# Editing a nanobody against a bacterial phosphatase-domain protein

The target is a bacterial phosphotyrosine protein phosphatase I domain-containing protein.

Target sequence: MNLMLNGLTNSKDTFSIQSRWFSQGGYFPPFLIFMNALFICSRNQWRSPTAETVFRRYPNVQARSAGTSPNARHTVSINDIAWADKIFVMEQKHKSRLQAQFPRALQYKEMIVLDIPDDYRYMDEELIEILKESVEPYLSR

Starting nanobody, numbered sequentially rather than by an antibody scheme: QVQLVESGGGLVQVGGSLRLSCVVSGSDFSLDDVGWYRQAPGKRREMVADIDPTDFEVYAGSVKGRFTISRDNAKKTSYLQMNNVKPEDTGVYYCRLEEGLSYWGQGTQVTVSS

Predicted structure:
């Protein structure tokens, strides 16, 4: 099986892994799927930065976080929405605000409401476990 | 300490109107999102409306066109104007302030009678 090299993948370890498998003469492994995950809460202070920190450690996951509030640490932009493959919002109101502000950019974006309450500070152990349980099913695809 | 006190609840006839107030103390208020939630017996607390510091309003579909949220930053107060109320609007209404974490009031009962 011949595989044309793609220069767009040269900065990622997945390309070198694929090349090594071909040189070993085995079955072509499935493509590693990269997921751009955007995590949204109101202020981008506790819940969404925790999600970003947790999930950026996952193989094949790129993570960003933002807030819906103009006073957030990083207010969500149209560039963030365009970058995302999946958008995880902590509460239904975040989904409603994003849809009102970015209706066209969100027209074909999957948006998941996690229903995680605003009860946790950054990297709280319970928050980390809830995030893993709630988000992981959407990342394995 | 951040405190929220709701008022204005009570008995209202179907199709009637009621105005709820939430007075906030211990916070700058003007920089924070403020919202109204409600809980009927045996049901989860649900969002009714939310208003951000730029006065951008969002509503639950079940109340859109009937309820209006507003804020008065000088009085550190949020209002929920409830018009054309229905029996399904019955519940305890809670004010929420997002000041990093969320702070909640104790709630005010609204009962819609036919």
């Amino acid at each position: 099986m011949n595989l044309m090299l793609n220069g767009l993948t040269n900065s990622k370890d997945t390309f070198s892994i694929q090349s090594r498998w071909f040189s070993q003469g085995g079955y072509f492994p499935p493509f590693l799927i990269f997921m751009n995950a955007l995590f949204i809460c109101s202020r981008n202070q506790w819940r969404s930065p925790t999600a970003e920190t947790v999930f950026r450690r996952y193989p094949n996951v790129q993570a960003r976080s933002a807030g819906t509030s103009p006073n957030a640490r990083h207010t969500v932009s149209i560039n963030d929405i365009a970058w995302a493959d999946k958008i995880f919002v902590m509460e239904q109101k975040h989904k409603s605000r994003l849809q009102a502000q970015f209706p066209r950019a969100l027209q074909y974006k999957e948006m998941i409401v996690l229903d995680i309450p605003d009860d946790y500070r950054y990297m709280d152990e319970e928050l980390i476990e809830i995030l893993k349980e709630s988000v992981e099913p959407y990342l394995s695809r | 300490q951040v405190q929220l006190v709701e008022s204005g609840g009570g008995l209202v006839q179907v199709g009637g109107s009621l105005r709820l107030s939430c007075v906030v103390s211990g916070s700058d208020f003007s920089l924070d999102d403020v919202g109204w939630y409600r809980q009927a017996p045996g049901k989860r607390r649900e969002m009714v409306a939310d208003i951000d510091p730029t006065d951008f309003e969002v509503y639950a579909g079940s109340v859109k066109g009937r309820f209006t949220i507003s804020r008065d930053n000088a009085k550190k107060t949020s209002y929920l104007q409830m018009n054309n109320v229905k029996p399904e609007d019955t519940g305890v209404y809670y004010c929420r302030l997002e000041e990093g974490l969320s702070y909640w009031g104790q709630g005010t009962q609204v009962t819609v009678s036919s």

All structures and binding effects described here are computed, not measured in a laboratory.

## CDR3 and CDR2, opposite target D118 and R97

The first mutant carries E98D and S102N in CDR3. In the starting design, our template, E98 hydrogen-bonds to target S42 and forms a salt bridge with target K93, while S102 hydrogen-bonds to target D118. The mutant comes out behind in the prediction. D98 keeps both partners and adds a salt bridge to target R47, but N102 leaves D118 for target D119, and binder D33 and R96 lose salt bridges. These losses may outweigh the gain.

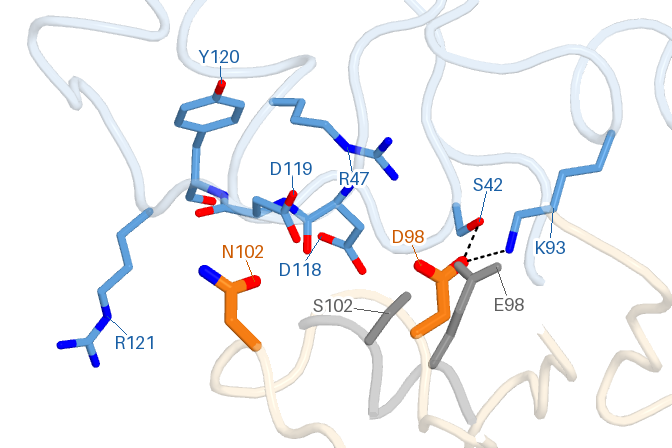
E98D and S102N, with old side chains in gray, new ones in orange, and target residues including S42, R47, K93 and D118 in blue. Dashes in these pictures mark polar contacts in a single prediction; some don't hold up in repeat predictions, and the text doesn't count them.

The next mutant pairs L101Q with S102T. L101 rests against target W46, and S102 against D118. The pair is computed to be strongly unfavorable. T102 still hydrogen-bonds to D118, but Q101 loses W46 and only grazes the target. Giving up a nonpolar contact with tryptophan is a plausible cost, though the two edits are not separated.

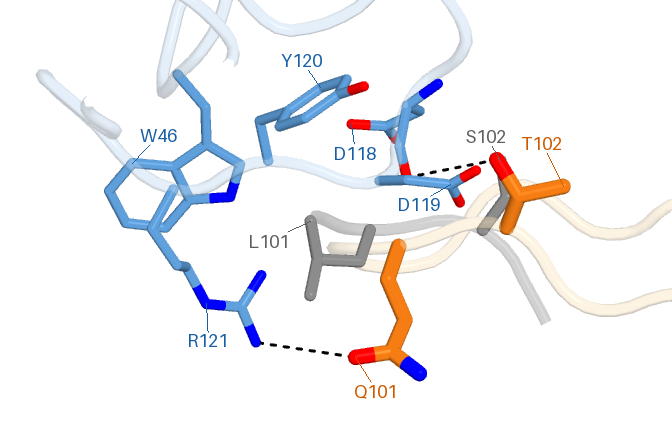
L101Q and S102T near target W46, D118 and R121.

D52Q and S102K change both CDR2 and CDR3. D52 forms a salt bridge with target R97, while S102 holds target D118. Together the edits are expected to hurt badly. No reliable bound structure emerges, so contacts cannot explain the result, although a neutral glutamine could not keep the charge pair.

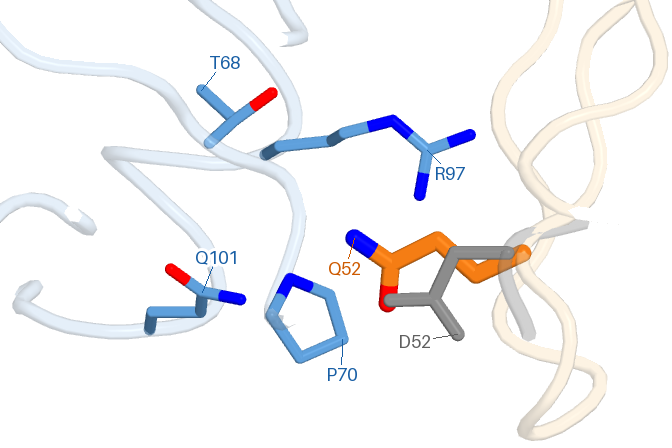
D52Q with target P70, R97 and Q101.

S102G, on its own, removes the side chain that meets target D118. This edit is computed to be unfavorable. Glycine makes no lasting contact with the target, suggesting that a side chain here helps seat CDR3.

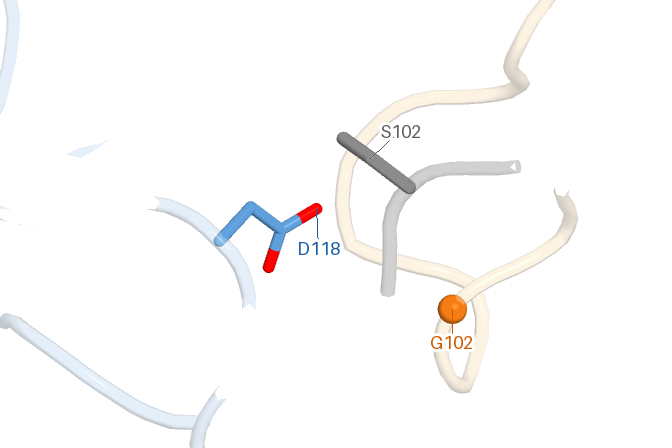
S102G beside target D118.

## The basic patch around target K93 and R97

V58E puts an acid in CDR2 where valine lies against target R97. The prediction puts this mutant far behind the template. E58 touches target K93 and hydrogen-bonds to target S96 but forms no salt bridge, and binder M47 loses its contact with K93. The carboxylate may shed water without enough compensation: nearby positive charges do not guarantee a pairing.

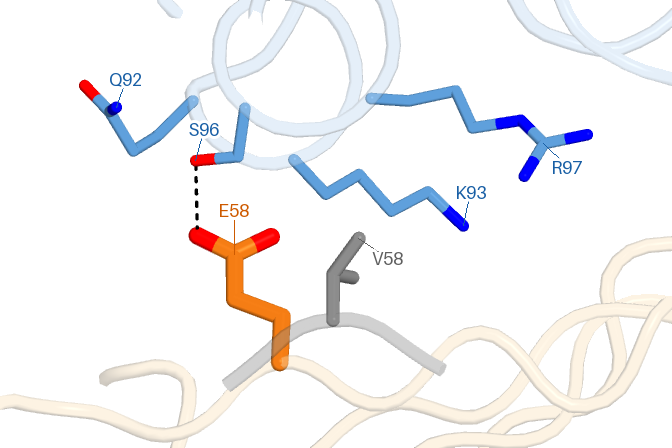
V58E among target Q92, K93, S96 and R97.

D33G in CDR1 and D52N in CDR2 replace aspartates that pair with target K93 and R97, respectively. The combination is expected to hurt greatly. G33 has no steady partner and N52 only brushes R97. Binder E98 picks up a salt bridge to R97, apparently too little to replace those lost.

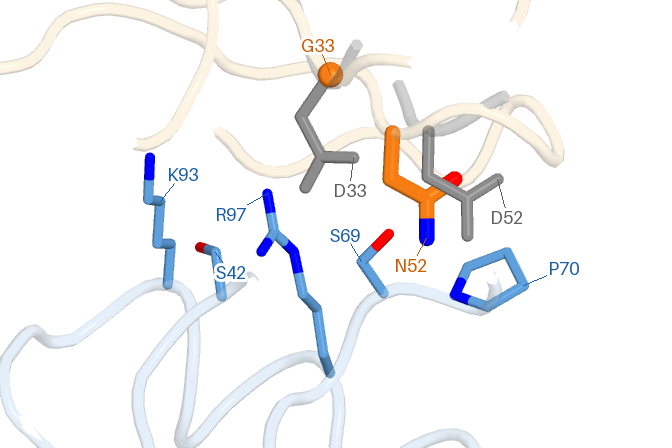
D33G and D52N with target S69, K93 and R97.

D52L swaps the partner of target R97 for a nonpolar side chain of similar shape. It is computed to be highly unfavorable, and the binder cannot be placed with confidence. As a lone edit, it offers the most direct suggestion that the carboxylate at 52 matters.

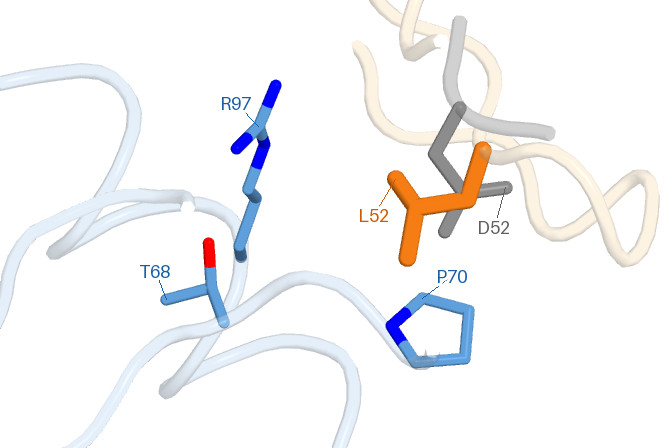
D52L near target T68, P70 and R97.

Another mutant combines D52Y with S102K, again replacing the partners of target R97 and D118. It falls far behind in the prediction, with no dependable structure to inspect. Loss of the acid at 52 would fit the earlier results, but K102 may also contribute.

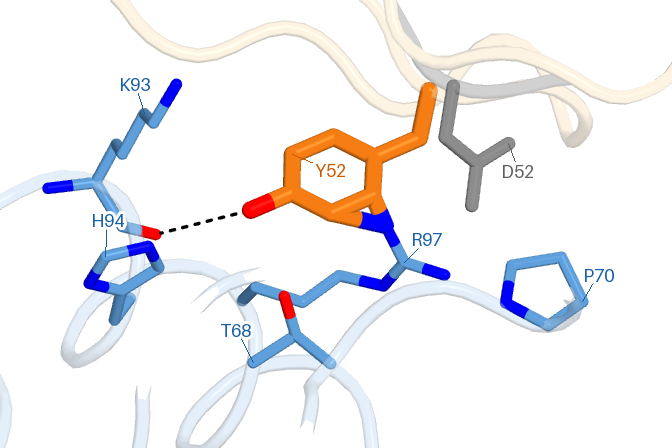
D52Y with target P70, K93, H94 and R97.

D32R and D33Y alter neighboring CDR1 acids, which form salt bridges with target R43 and K93, respectively. These edits are expected to hurt severely. The modelled placement is uncertain; an arginine facing R43 could be repelled, and a tyrosine at 33 could crowd the interface.

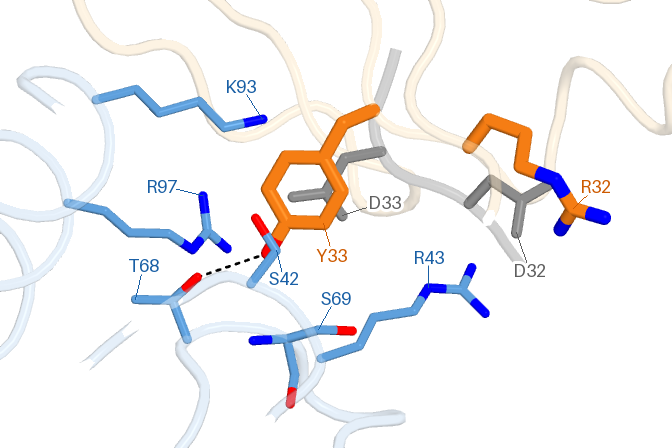
D32R and D33Y near target R43, S69 and K93.

D33L changes only the aspartate paired with target K93. It too comes out far behind in the prediction and yields no trustworthy complex. The position may need a small polar or acidic group, which leucine cannot supply.

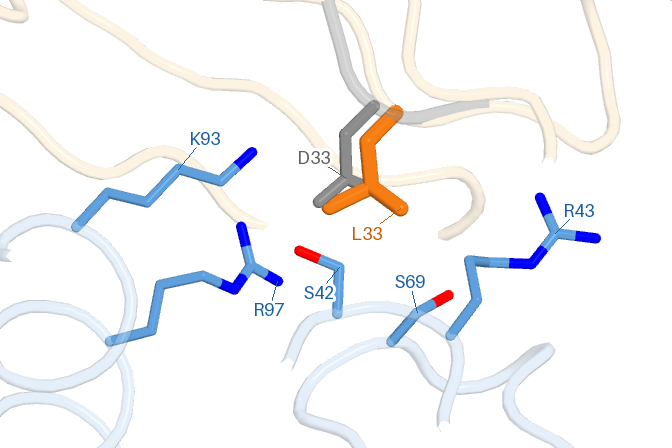
D33L with target S42, S69 and K93.

E98W places a large aromatic ring where the CDR3 glutamate meets target S42 and K93. The edit is computed to be very unfavorable. There are no reliable contacts to read, but tryptophan probably suits this charged site poorly in both size and polarity. The starting design is still the template.

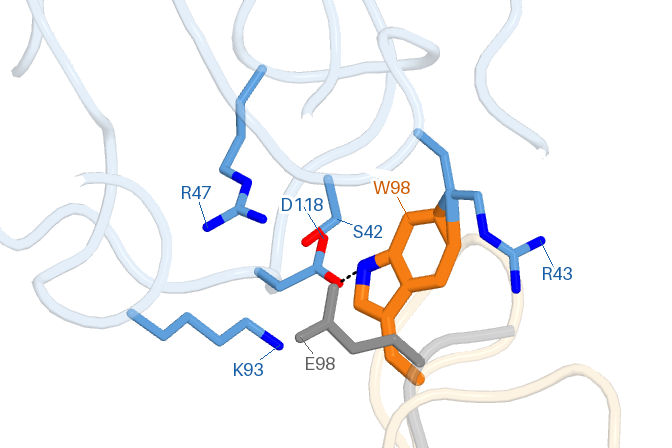
E98W among target S42, R47, K93 and D118.

## Target N71 and the helix at Q92 to S96

This mutant combines L31K in CDR1 with V58Y in CDR2. L31 hydrogen-bonds through its backbone to target N71, and V58 touches target R97. The pair comes out ahead in the prediction and becomes the template. K31 keeps the backbone bond, adds one to target R43 and lies against N71. Y58 spreads across target Q92, K93 and S96, while binder F56 gains contact with the same helix.

Broader packing plausibly outweighs two losses, the salt bridge from binder D50 to R97 and the backbone bond from binder S102 to target D118. Neither edit can be credited alone.

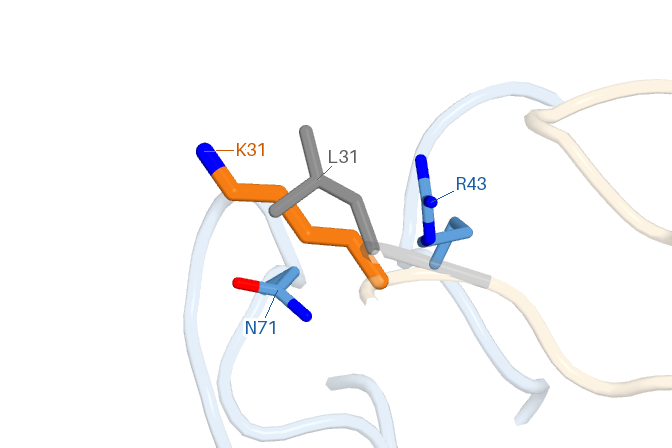
L31K beside target R43 and N71.

## CDR3 and the target surface from W46 to R121

S102L replaces a serine that, in this template, only skims target D118. The edit is expected to help, and it is carried forward. Leucine settles against target D119 and R121. Binder R96 also trades its salt bridge with target E91 for one with D119, while binder D33 loses its bridge to K93. A larger nonpolar side chain probably covers surface that serine and glycine cannot reach.

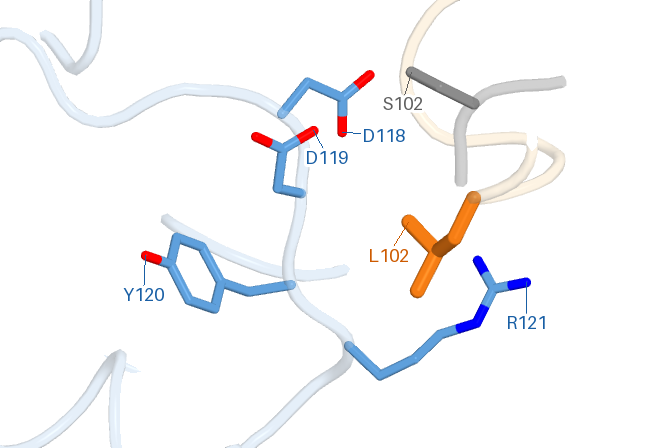
S102L near target D118, D119, Y120 and R121, with the old binder laid onto the new pose.

Next come E98D and G100R. E98 pairs with target K93 but sits near the target acids E91 and D118; G100 has only glancing contact with target W46 and R121. The mutant is computed to be favorable and takes over as the template. D98 keeps K93, hydrogen-bonds to target S42 and is no longer close to E91, whereas R100 merely brushes target R43 and W46. Reduced repulsion may contribute. E98D also appears in the unfavorable first mutant, a reminder that a pair's outcome does not settle the value of either edit.

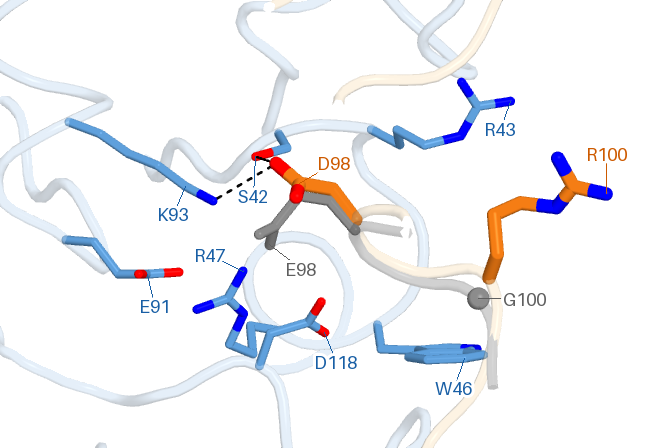
E98D and G100R with target S42, W46, E91 and K93.

R100K exchanges the arginine at the fringe of target R43 and W46 for another positive residue. The prediction is about level, so the template keeps R100. K100 lies near the like charge of R43, and binder D32 loses its salt bridge to that residue. The contacts do not explain why this costs so little.

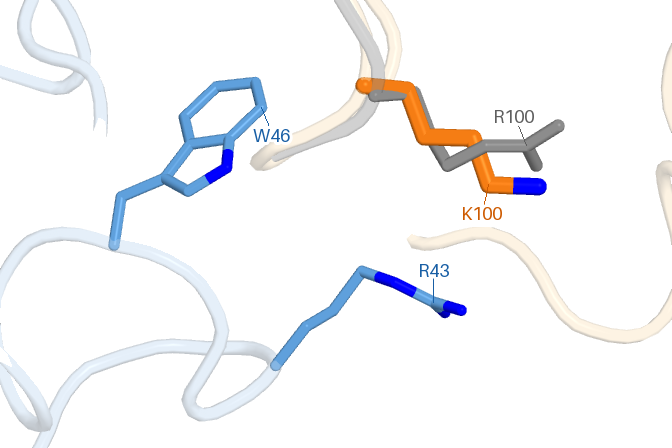
R100K beside target R43 and W46.

## The K93 helix and the C41 to R47 segment

Y58D replaces the ring lying across target Q92, K93 and S96 with a short acid. It is expected to hurt, and Y58 stays. D58 touches K93 and hydrogen-bonds to S96 but misses Q92, and binder F56 loses S96. Together with V58E, this suggests that the position rewards packing more than negative charge.

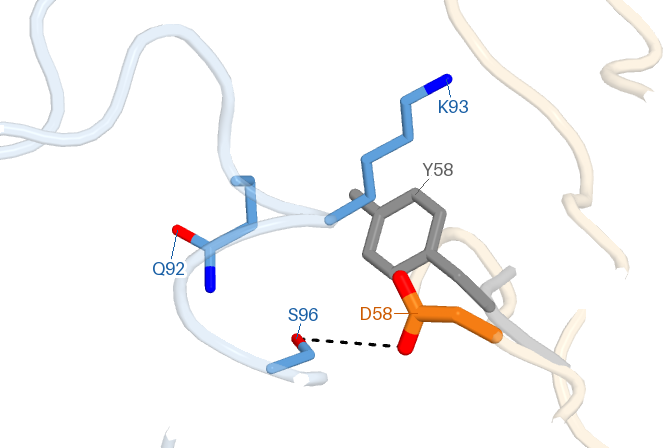
Y58D with target Q92, K93 and S96.

D98E and E99D swap the lengths of adjacent CDR3 acids. D98 engages target S42 and K93, while E99 hydrogen-bonds to the target backbone from S42 through Q45 and pairs with target R47. The mutant comes out behind in the prediction and is set aside. D99 keeps R47 but loses the bonds to N44 and Q45, and E98 loses S42 and again approaches target E91. Either change could be responsible, since one methylene group shifts where a carboxylate can reach.

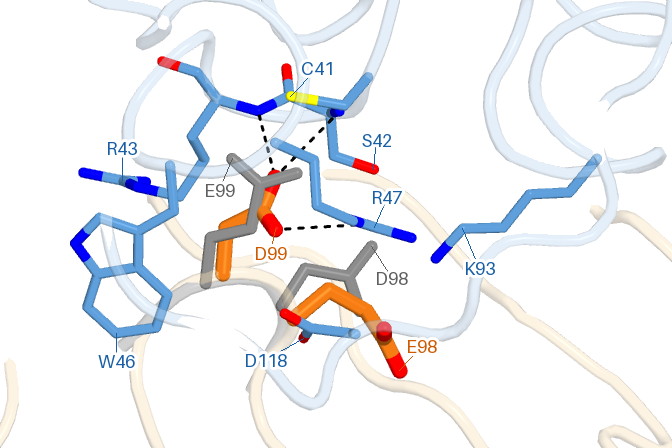
D98E and E99D among target C41, S42, R43, R47 and K93.

## What this target wants from a binder

The best design carries L31K, V58Y, E98D, G100R and S102L. It comes out far ahead of the start in the prediction, with a confidently modelled interface.

Final sequence: QVQLVESGGGLVQVGGSLRLSCVVSGSDFSKDDVGWYRQAPGKRREMVADIDPTDFEYYAGSVKGRFTISRDNAKKTSYLQMNNVKPEDTGVYYCRLDERLLYWGQGTQVTVSS

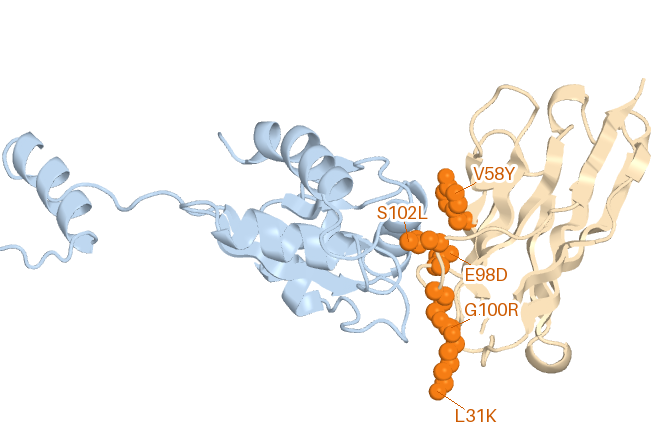
The final complex, with the target in pale blue, the binder in pale orange and side chains that differ from the start as orange spheres.

The predictions favor precisely placed acids. Binder E99 reaches into the target's S42 to Q45 loop and pairs with R47, while binder D32, D50, D52 and D98 meet the target's basic R43, K93 and R97. Binder D33 hydrogen-bonds to target S69, and binder R96 supplies a positive partner for target D119.

Around these charges, the predictions favor packing: aromatic F56 and Y58 on the target helix, and nonpolar L102 against target W46 and D119 to R121. Binder position 31 makes its hydrogen bonds through the backbone, and position 100 accepts arginine or lysine about equally.

They argue against replacing the aspartates at binder positions 33 and 52, putting a bulky ring at 98, adding an acid at 58 or removing the side chain at 102. On the weaker evidence of paired edits, they also favor keeping D32, E99 and L101.